# Mutations in a nanobody designed against a DUF2283 protein

The target was a DUF2283 domain-containing protein from a Candidatus Woesearchaeota archaeon, and the sequence used may represent a single domain of it. The site lay mostly on strands, which contributed the nonpolar Ile22, Leu24 and Phe57 and the charged Asp17, Lys26, Glu37, Asp44 and Arg55. Helical residues Arg19 and Asn20 and loop residues including Tyr32, Phe38, Asn40 and Asp58 also took part.

Target sequence: MESKHLDARGKGEYTYDFRNDILLFKIKNREYNMSIEFENLVVDIDKEGFITGLRIFDASQLFKLSKIALNKVRSFEFNTKVETGDKKEKVITIQLRFVPMLRNKPMIKQGQDIVREAFSSQIKNSEVLCTVA

Starting nanobody (VHH): QVQLQESGGGLVQAGGSLRLSCAASGSLFGYYETGWYRQAPGKEREFVAAIVSARRIKYADSVKGRFTISRDNAKNTVYLQMNSLKPEDTAVYYCAVGDLLDPDSEYWGQGTQVTVSS

Here is the predicted structure of the unmutated complex.
């Protein structure tokens, strides 16, 4: 089964839901279908099983930043890879990088490398690269 | 535009139960927070419960342990199960939806009356 490569550079949207402390990274003009949910991470996928976005809950706690610091970014990117493991599980690797803005000044670049496993027939093997529009 | 229709209200004795439903004309899932608010006569509208995602549910302190919010993705419907009802739960209950991608947006239903007699 071949892996699909999706180039979404320049098509990303960053939204921070201040009230709920949720970071949302979304690829523009992609139709949402469903989510695979983990503890503090949600992976959104389209009807074909390809990633359309990421949601990070309790984001201020995870990144150890104030909620105000999360309202605005100078840049963001995410690179995701979905591959099938030896036990038929889907292994989702996420490289997330962004530069928050506080009081119109860029902060130190933030990053997380996240690996999650799911037993799901809904998500397909792929590689997705997304950067801010 | 999301249109919301509540149902399931009515008159019930104290200690009883009701289940409210909120059906949406568009998809409620994905990037929507869905919740319930209520307004008693002469009082301001107050928060009751909200579901932000499958793992993120919030309740007002006054209803914790008695009310349960849930949603059915296939039916595009949000529910509020209200148990152990008290006369102070008497209010018009409103379904509300916020767009997580546009935090200033909100959509409201018309409301359904819940009356709890002593």
């Amino acid at each position: 089964m071949e892996s699909k490569h999706l180039d979404a550079r320049g098509k990303g949207e960053y939204t921070y839901d201040f009230r709920n402390d949720i970071l949302l990274f979304k690829i523009k003009n992609r139709e949402y279908n469903m989510s695979i949910e983990f503890e503090n991470l949600v992976v959104d996928i389209d009807k074909e099983g390809f990633i359309t976005g990421l949601r990070i809950f309790d984001a201020s706690q995870l990144f150890k930043l104030s909620k105000i610091a999360l309202n605005k970014v100078r840049s963001f990117e995410f690179n995701t890879k979905v591959e099938t493991g030896d036990k038929k599980e889907k292994v989702i690797t996420i490289q997330l990088r962004f530069v928050p803005m506080l009081r119109n000044k860029p902060m130190i670049k933030q990053g997380q490398d996240i690996v999650r496993e799911a037993f799901s027939s809904q998500i397909k093997n792929s590689e997705v690269l997304c950067t801010v529009a | 535009q999301v249109q919301l229709q509540e149902s399931g209200g009515g008159l019930v004795q104290a200690g009883g139960s009701l289940r409210l439903s909120c059906a949406a004309s568009g998809s409620l899932f994905g990037y929507y927070e869905t919740g319930w608010y209520r307004q008693a006569p002469g009082k301001e509208r107050e928060f009751v419960a909200a579901i932000v995602s499958a793992r993120r549910i919030k309740y007002a302190d006054s209803v914790k342990g008695r009310f349960t919010i849930s949603r059915d993705n296939a039916k595009n419907t949000v529910y509020l199960q209200m148990n152990s009802l008290k006369p102070e739960d008497t209010a018009v209950y409103y379904c509300a939806v916020g767009d997580l991608l546009d935090p200033d947006s909100e959509y409201w239903g018309q409301g359904t009356q819940v009356t709890v007699s002593s």

All structures and effects on binding described here came from computation, and none from experiment. Residues were numbered sequentially along each chain, without an antibody numbering scheme. Every mutation was in the nanobody's binding loops (CDR1 to CDR3), and each candidate was compared with the reference, the best design up to that point.

## The CDR2 and CDR1 contact patches

Arg56Lys, in CDR2, was predicted to weaken binding. The arginine had hydrogen-bonded to target Asn40, rested against Phe57 and formed a salt bridge with Asp58. The lysine candidate could not be placed reliably on the target, so its contacts were unknown. Because lysine keeps the positive charge, the result suggested that arginine's reach or its flat, multiply hydrogen-bonding guanidinium group also mattered.

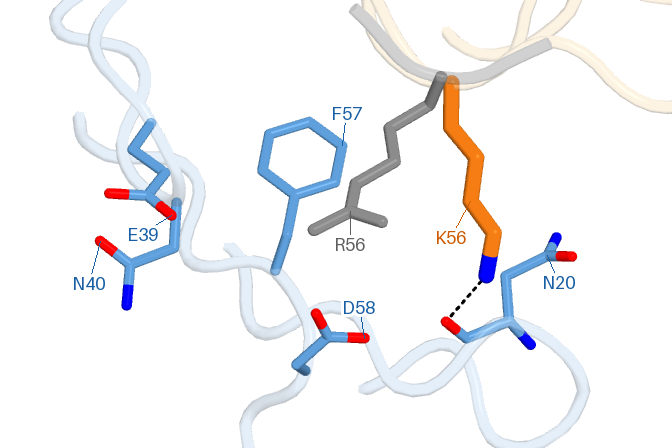
Arg56Lys near target Asn40, Phe57 and Asp58, with the old side chain in gray, the new one in orange and target residues in blue. Here and below, any dashes link polar atoms that lie close in one sampled model; only those that persist from model to model count as bonds in the text.

Predicted affinity was lower for Tyr31Glu + Ser53Phe + Ala54Ser. In the reference, Tyr31 of CDR1 lay among target Leu24, Lys26, Tyr32, Asp44 and Arg55 and hydrogen-bonded to Asp44. In CDR2, Ser53 touched target Phe57, and the Ala54 backbone bonded to target Glu37. No dependable model of the complex emerged. Glutamate would have removed the ring and brought negative charge toward Asp44, although its effect could not be separated from the others.

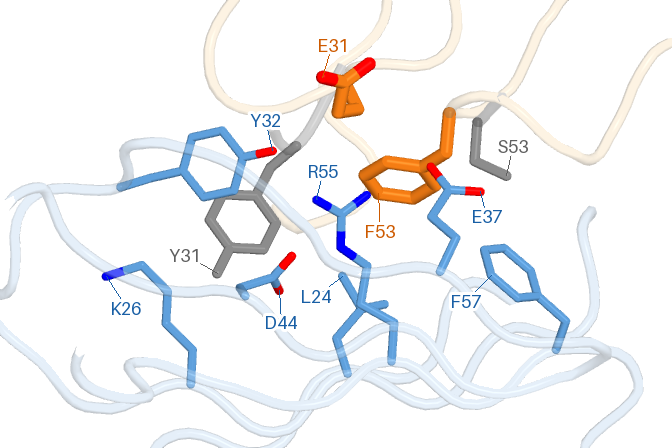
Tyr31Glu and Ser53Phe laid onto the reference pose, with target Leu24, Lys26, Tyr32, Glu37, Asp44, Arg55 and Phe57.

The combination Tyr31Ile + Ser53Thr + Pro103Leu was expected to hurt binding, and its position on the target was also uncertain. Isoleucine offers neither the flat face nor the hydroxyl of Tyr31, while threonine adds a branch where Ser53 had met target Phe57. Pro103, in CDR3, had only grazed target Tyr16 but may have helped shape its loop. Any of these changes could have contributed.

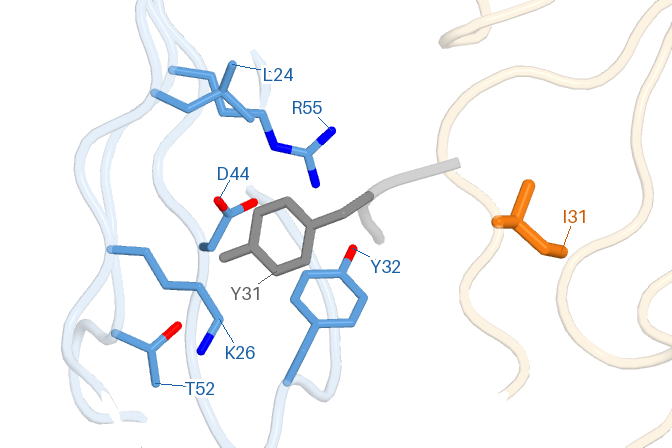
Tyr31Ile laid onto the reference pose, among target Leu24, Lys26, Tyr32, Asp44 and Arg55.

## CDR1 and CDR3 near target Tyr32 and Lys26

Leu28Asn + Gly30Val + Thr34Met, all in CDR1, was predicted to strengthen binding and became the reference. Positions 28 and 34 had no persistent target contact before or after. Val30 kept the glycine's backbone hydrogen bond to target Arg55 and leaned against target Tyr32, while nanobody Tyr31 lost its packing with target Tyr32 and Asp44. Elsewhere, nanobody Val52 gained contact with target Ile22 and Phe57, and nanobody Leu100 with target Asp17. This hinted at a small shift in how the loops sat, without identifying the mutation responsible.

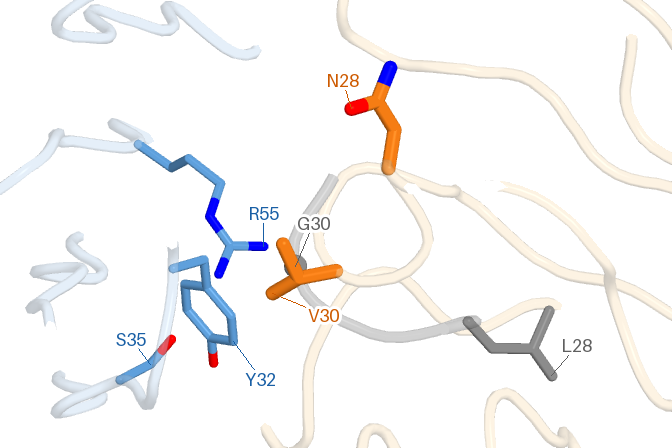
Gly30Val and Leu28Asn, shown with target Tyr32, Ser35 and Arg55.

Leu101Ile, in CDR3, was predicted to be deleterious. Leu101 had nestled against target Leu24 and Lys26, whereas the isoleucine candidate gave no trustworthy binding geometry. The two side chains are similar in size and hydrophobicity, so branching closer to the backbone may have fitted this surface less well.

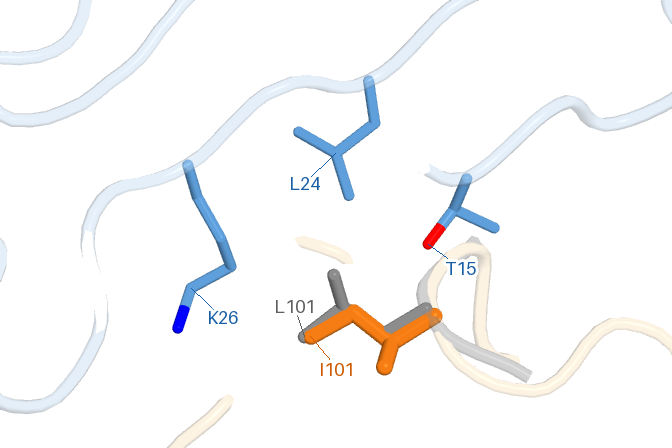
Leu101Ile beside target Thr15, Leu24 and Lys26.

With the reversion Val30Gly, predicted affinity was higher, and this candidate became the reference. The backbone bond to target Arg55 persisted, and nanobody Tyr31 recovered the contact with target Tyr32 that the valine had held. Nanobody Pro103 also met target Asp17, although nanobody Val52 left target Ile22. The earlier gain therefore appeared to belong to Leu28Asn, Thr34Met or both, which were carried forward, though their lack of direct contacts left the mechanism unclear.

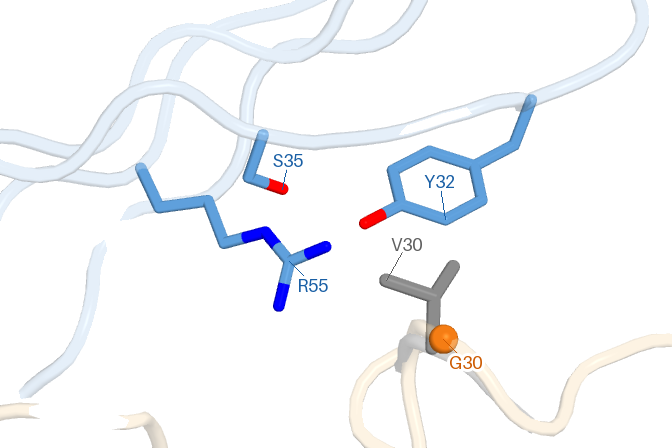
Val30Gly near target Tyr32, Ser35 and Arg55.

Gly30Glu was expected to hurt binding substantially. Like valine, glutamate kept the backbone bond to target Arg55 and touched target Tyr32, while nanobody Tyr31 lost that contact. The backbone bond from nanobody Arg55 to target Glu37 disappeared as well. Both substitutions suggested that a side chain at position 30 competed with the neighboring tyrosine.

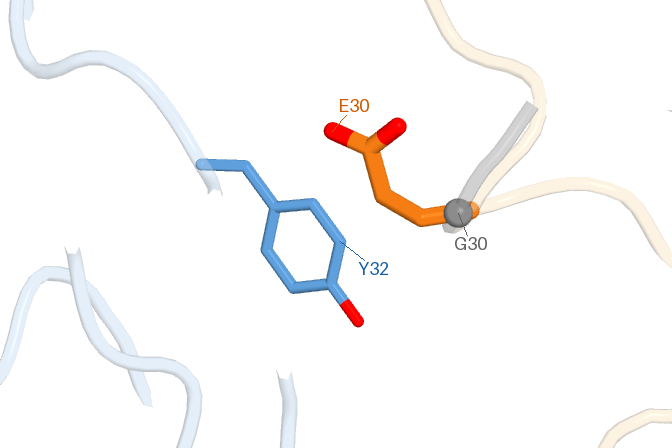
Gly30Glu next to target Tyr32.

## The polar contacts of CDR1 and CDR2

For Tyr31Met + Glu33Gln + Lys58Trp, predicted affinity was much lower, and the complex could not be modelled with confidence. Nanobody Glu33 had formed a salt bridge with target Arg19 and a hydrogen bond to Asn20, despite lying near the like-charged Asp17. Glutamine would relieve that repulsion but forfeit the salt bridge. Methionine also removed the Tyr31 ring from its patch, and a bulky tryptophan replaced a lysine that had just brushed target Asn20. The individual costs were unresolved.

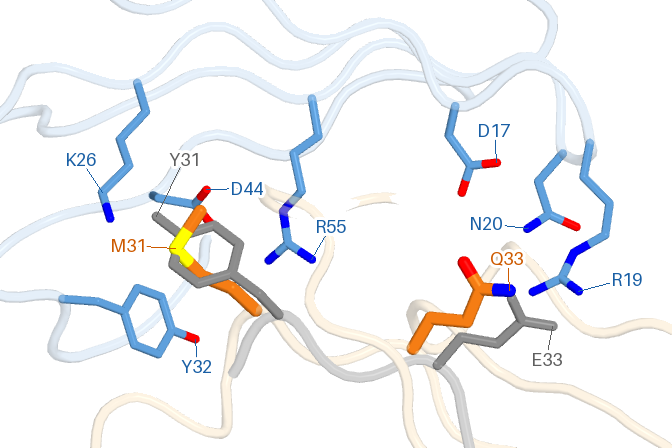
Tyr31Met and Glu33Gln with target Asp17, Arg19, Asn20, Lys26, Tyr32, Asp44 and Arg55.

Arg55Tyr + Arg56Val + Leu101Met was predicted to weaken binding greatly. Nanobody Arg55 had lain along target Glu37 and Phe38, with its backbone bonded to Glu37. Nanobody Arg56 had engaged the target's Glu39 backbone, Phe57 and Asp58, and Leu101 had covered target Leu24 and Lys26. No reliable arrangement was found for the candidate. Removing both arginines from an acidic region was a plausible cause, but the methionine may have contributed.

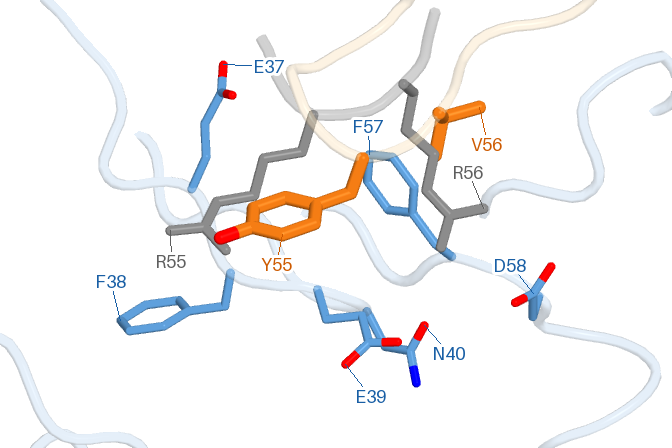
Arg55Tyr and Arg56Val near target Glu37, Phe38, Glu39, Asn40, Phe57 and Asp58.

Arg55Pro on its own was predicted to be strongly deleterious, again without a credible bound structure. Proline lacks a backbone NH and restricts the chain, so it could have disturbed the backbone pairing with target Glu37. It also removed the long side chain that had reached target Phe38.

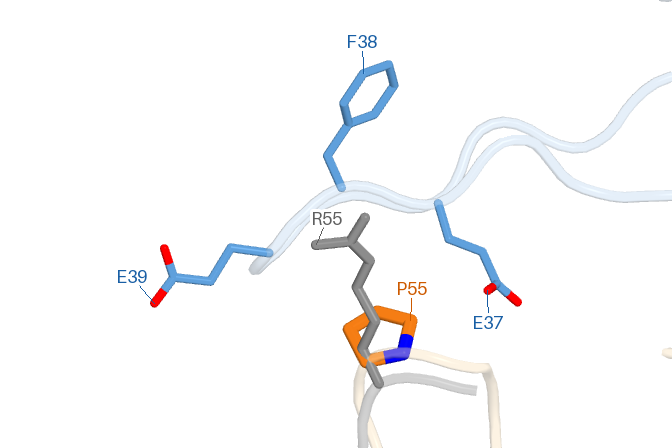
Arg55Pro beside target Glu37, Phe38 and Glu39.

## Around target Asp17, Arg19 and Asn20

Gly98Arg, in CDR3, was predicted to be beneficial and was adopted as the reference. The glycine had made no lasting target contact, whereas the arginine formed a salt bridge with target Asp17 and lay against target Arg19. That brought like charges together, but nanobody Glu106 gained a salt bridge with Arg19, and nanobody Lys58 a hydrogen bond to target Asn20. The resulting network of opposite charges probably outweighed the repulsion.

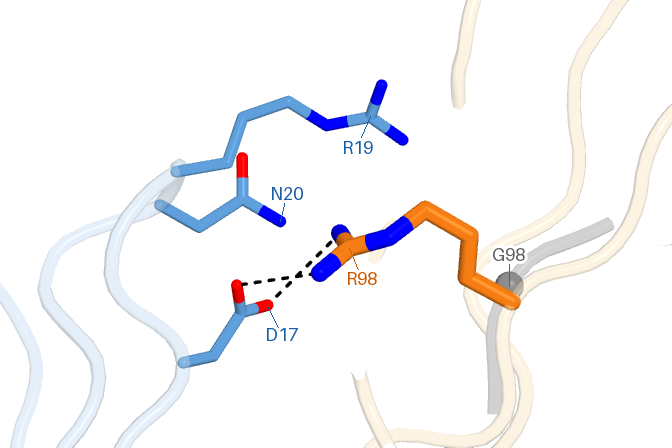
Gly98Arg with target Asp17, Arg19 and Asn20.

Arg56Trp was expected to hurt binding. The tryptophan retained contact with target Phe57 and reached Asn20 and Ile22, but gave up the Asp58 salt bridge and the hydrogen bond to the Glu39 backbone. Neighboring contacts also went: nanobody Ser53 with target Glu37, nanobody Arg55 with target Phe38, and nanobody Lys58 with target Asn20. Added nonpolar surface apparently could not replace the arginine's polar interactions.

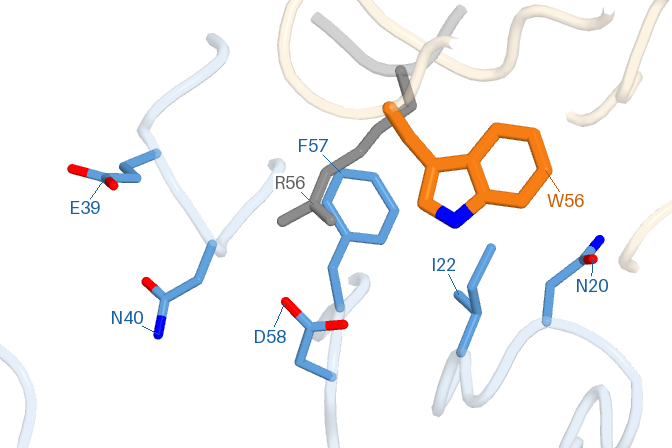
Arg56Trp among target Asn20, Ile22, Glu39, Asn40, Phe57 and Asp58.

## The strand surface under Tyr31, Ser53 and Leu101

Predicted affinity was far lower with Tyr31Trp + Ser53Arg + Lys58Thr. The replaced residues had hydrogen-bonded to target Asp44, Glu37 and Asn20, respectively, and the candidate's placement was too uncertain to show what survived. Tryptophan and arginine may have crowded their sites, and threonine may have been too short to reach Asn20, but none was tested alone.

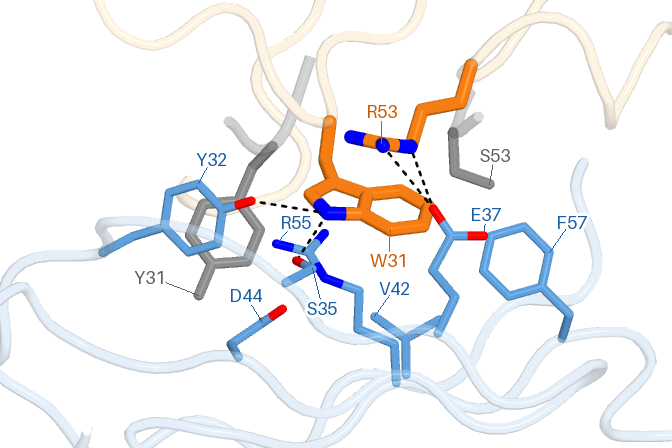
Tyr31Trp and Ser53Arg with target Tyr32, Glu37, Val42, Asp44, Arg55 and Phe57.

Tyr31Arg + Leu101Asn + Pro103Thr was predicted to weaken binding. Arg31 still touched target Tyr32 and Asp44, but lost the tyrosine's hydrogen bond and its packing with target Leu24, Lys26 and Arg55, and placed a positive charge near Lys26. Asn101 kept only target Lys26, and Thr103 skimmed target Thr15 and Tyr16 where proline had rested on Thr15 and Asp17. Nanobody Asn28 gained contact with target Tyr32, but the nanobody's Ser53 hydrogen bond and Glu106 salt bridge were lost. Together, the polar replacements seemed to leave target Leu24 poorly covered.

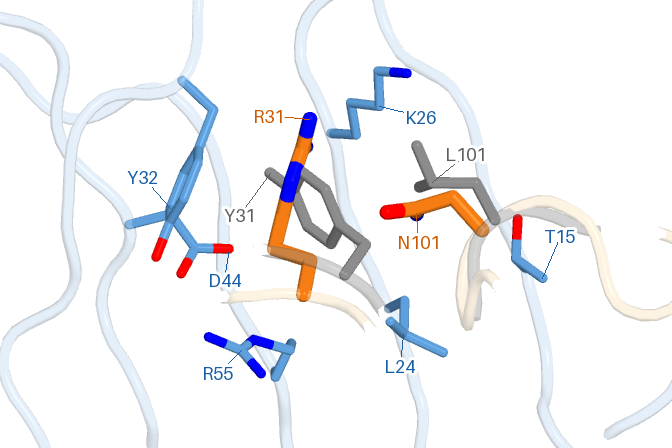
Tyr31Arg and Leu101Asn near target Thr15, Leu24, Lys26, Tyr32, Asp44 and Arg55.

Leu101Ile, now in the Arg98 background, again gave a lower predicted affinity. This time the contacts could be read: isoleucine stayed against target Lys26 but no longer reached Leu24. That supported the inference that leucine's shape mattered as well as its hydrophobicity.

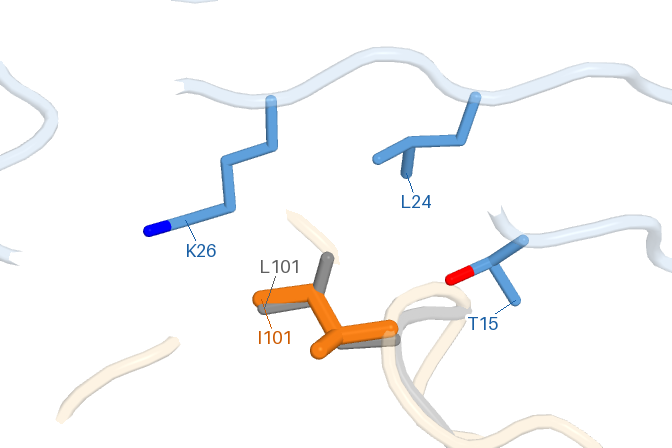
Leu101Ile with target Thr15, Leu24 and Lys26.

## The selected design and the target's preferences

The best design carried Leu28Asn + Thr34Met + Gly98Arg. Its predicted affinity was much higher than that of the starting nanobody, and its interface was modelled with moderate confidence.

Selected nanobody: QVQLQESGGGLVQAGGSLRLSCAASGSNFGYYEMGWYRQAPGKEREFVAAIVSARRIKYADSVKGRFTISRDNAKNTVYLQMNSLKPEDTAVYYCAVRDLLDPDSEYWGQGTQVTVSS

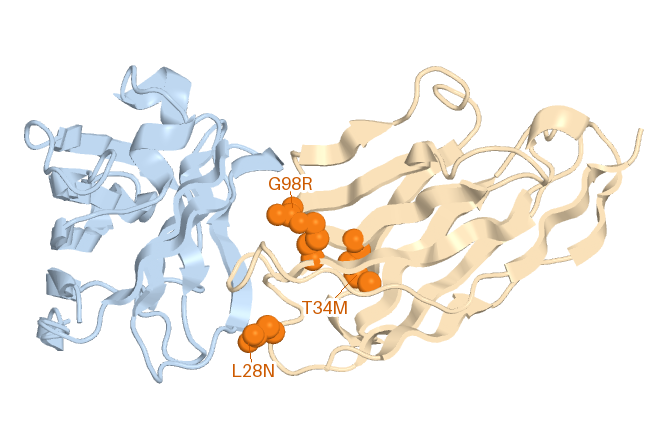
The final complex, with the target in pale blue, the nanobody in pale orange and the side chains that differ from the start as orange spheres.

The predictions favored a nanobody that covered target Leu24 and Lys26 with Tyr31 and Leu101, the tyrosine also hydrogen-bonding to Asp44, and that kept glycine at position 30 to leave it room. In CDR2, they favored Arg56 against target Phe57 and Asp58, and an undisturbed Ser53, Ala54 and Arg55 along target Glu37. Target Asp17, Arg19 and Asn20 were best matched by mixed charges from nanobody Arg98, Glu33, Glu106 and Lys58. Asn28 and Met34 were favored as a pair, while the evidence for Tyr31, Glu33, Ser53, Ala54 and Lys58 came only from contacts and combined mutations. The predictions argued against valine or glutamate at position 30, proline at 55, lysine or tryptophan at 56, and isoleucine at 101.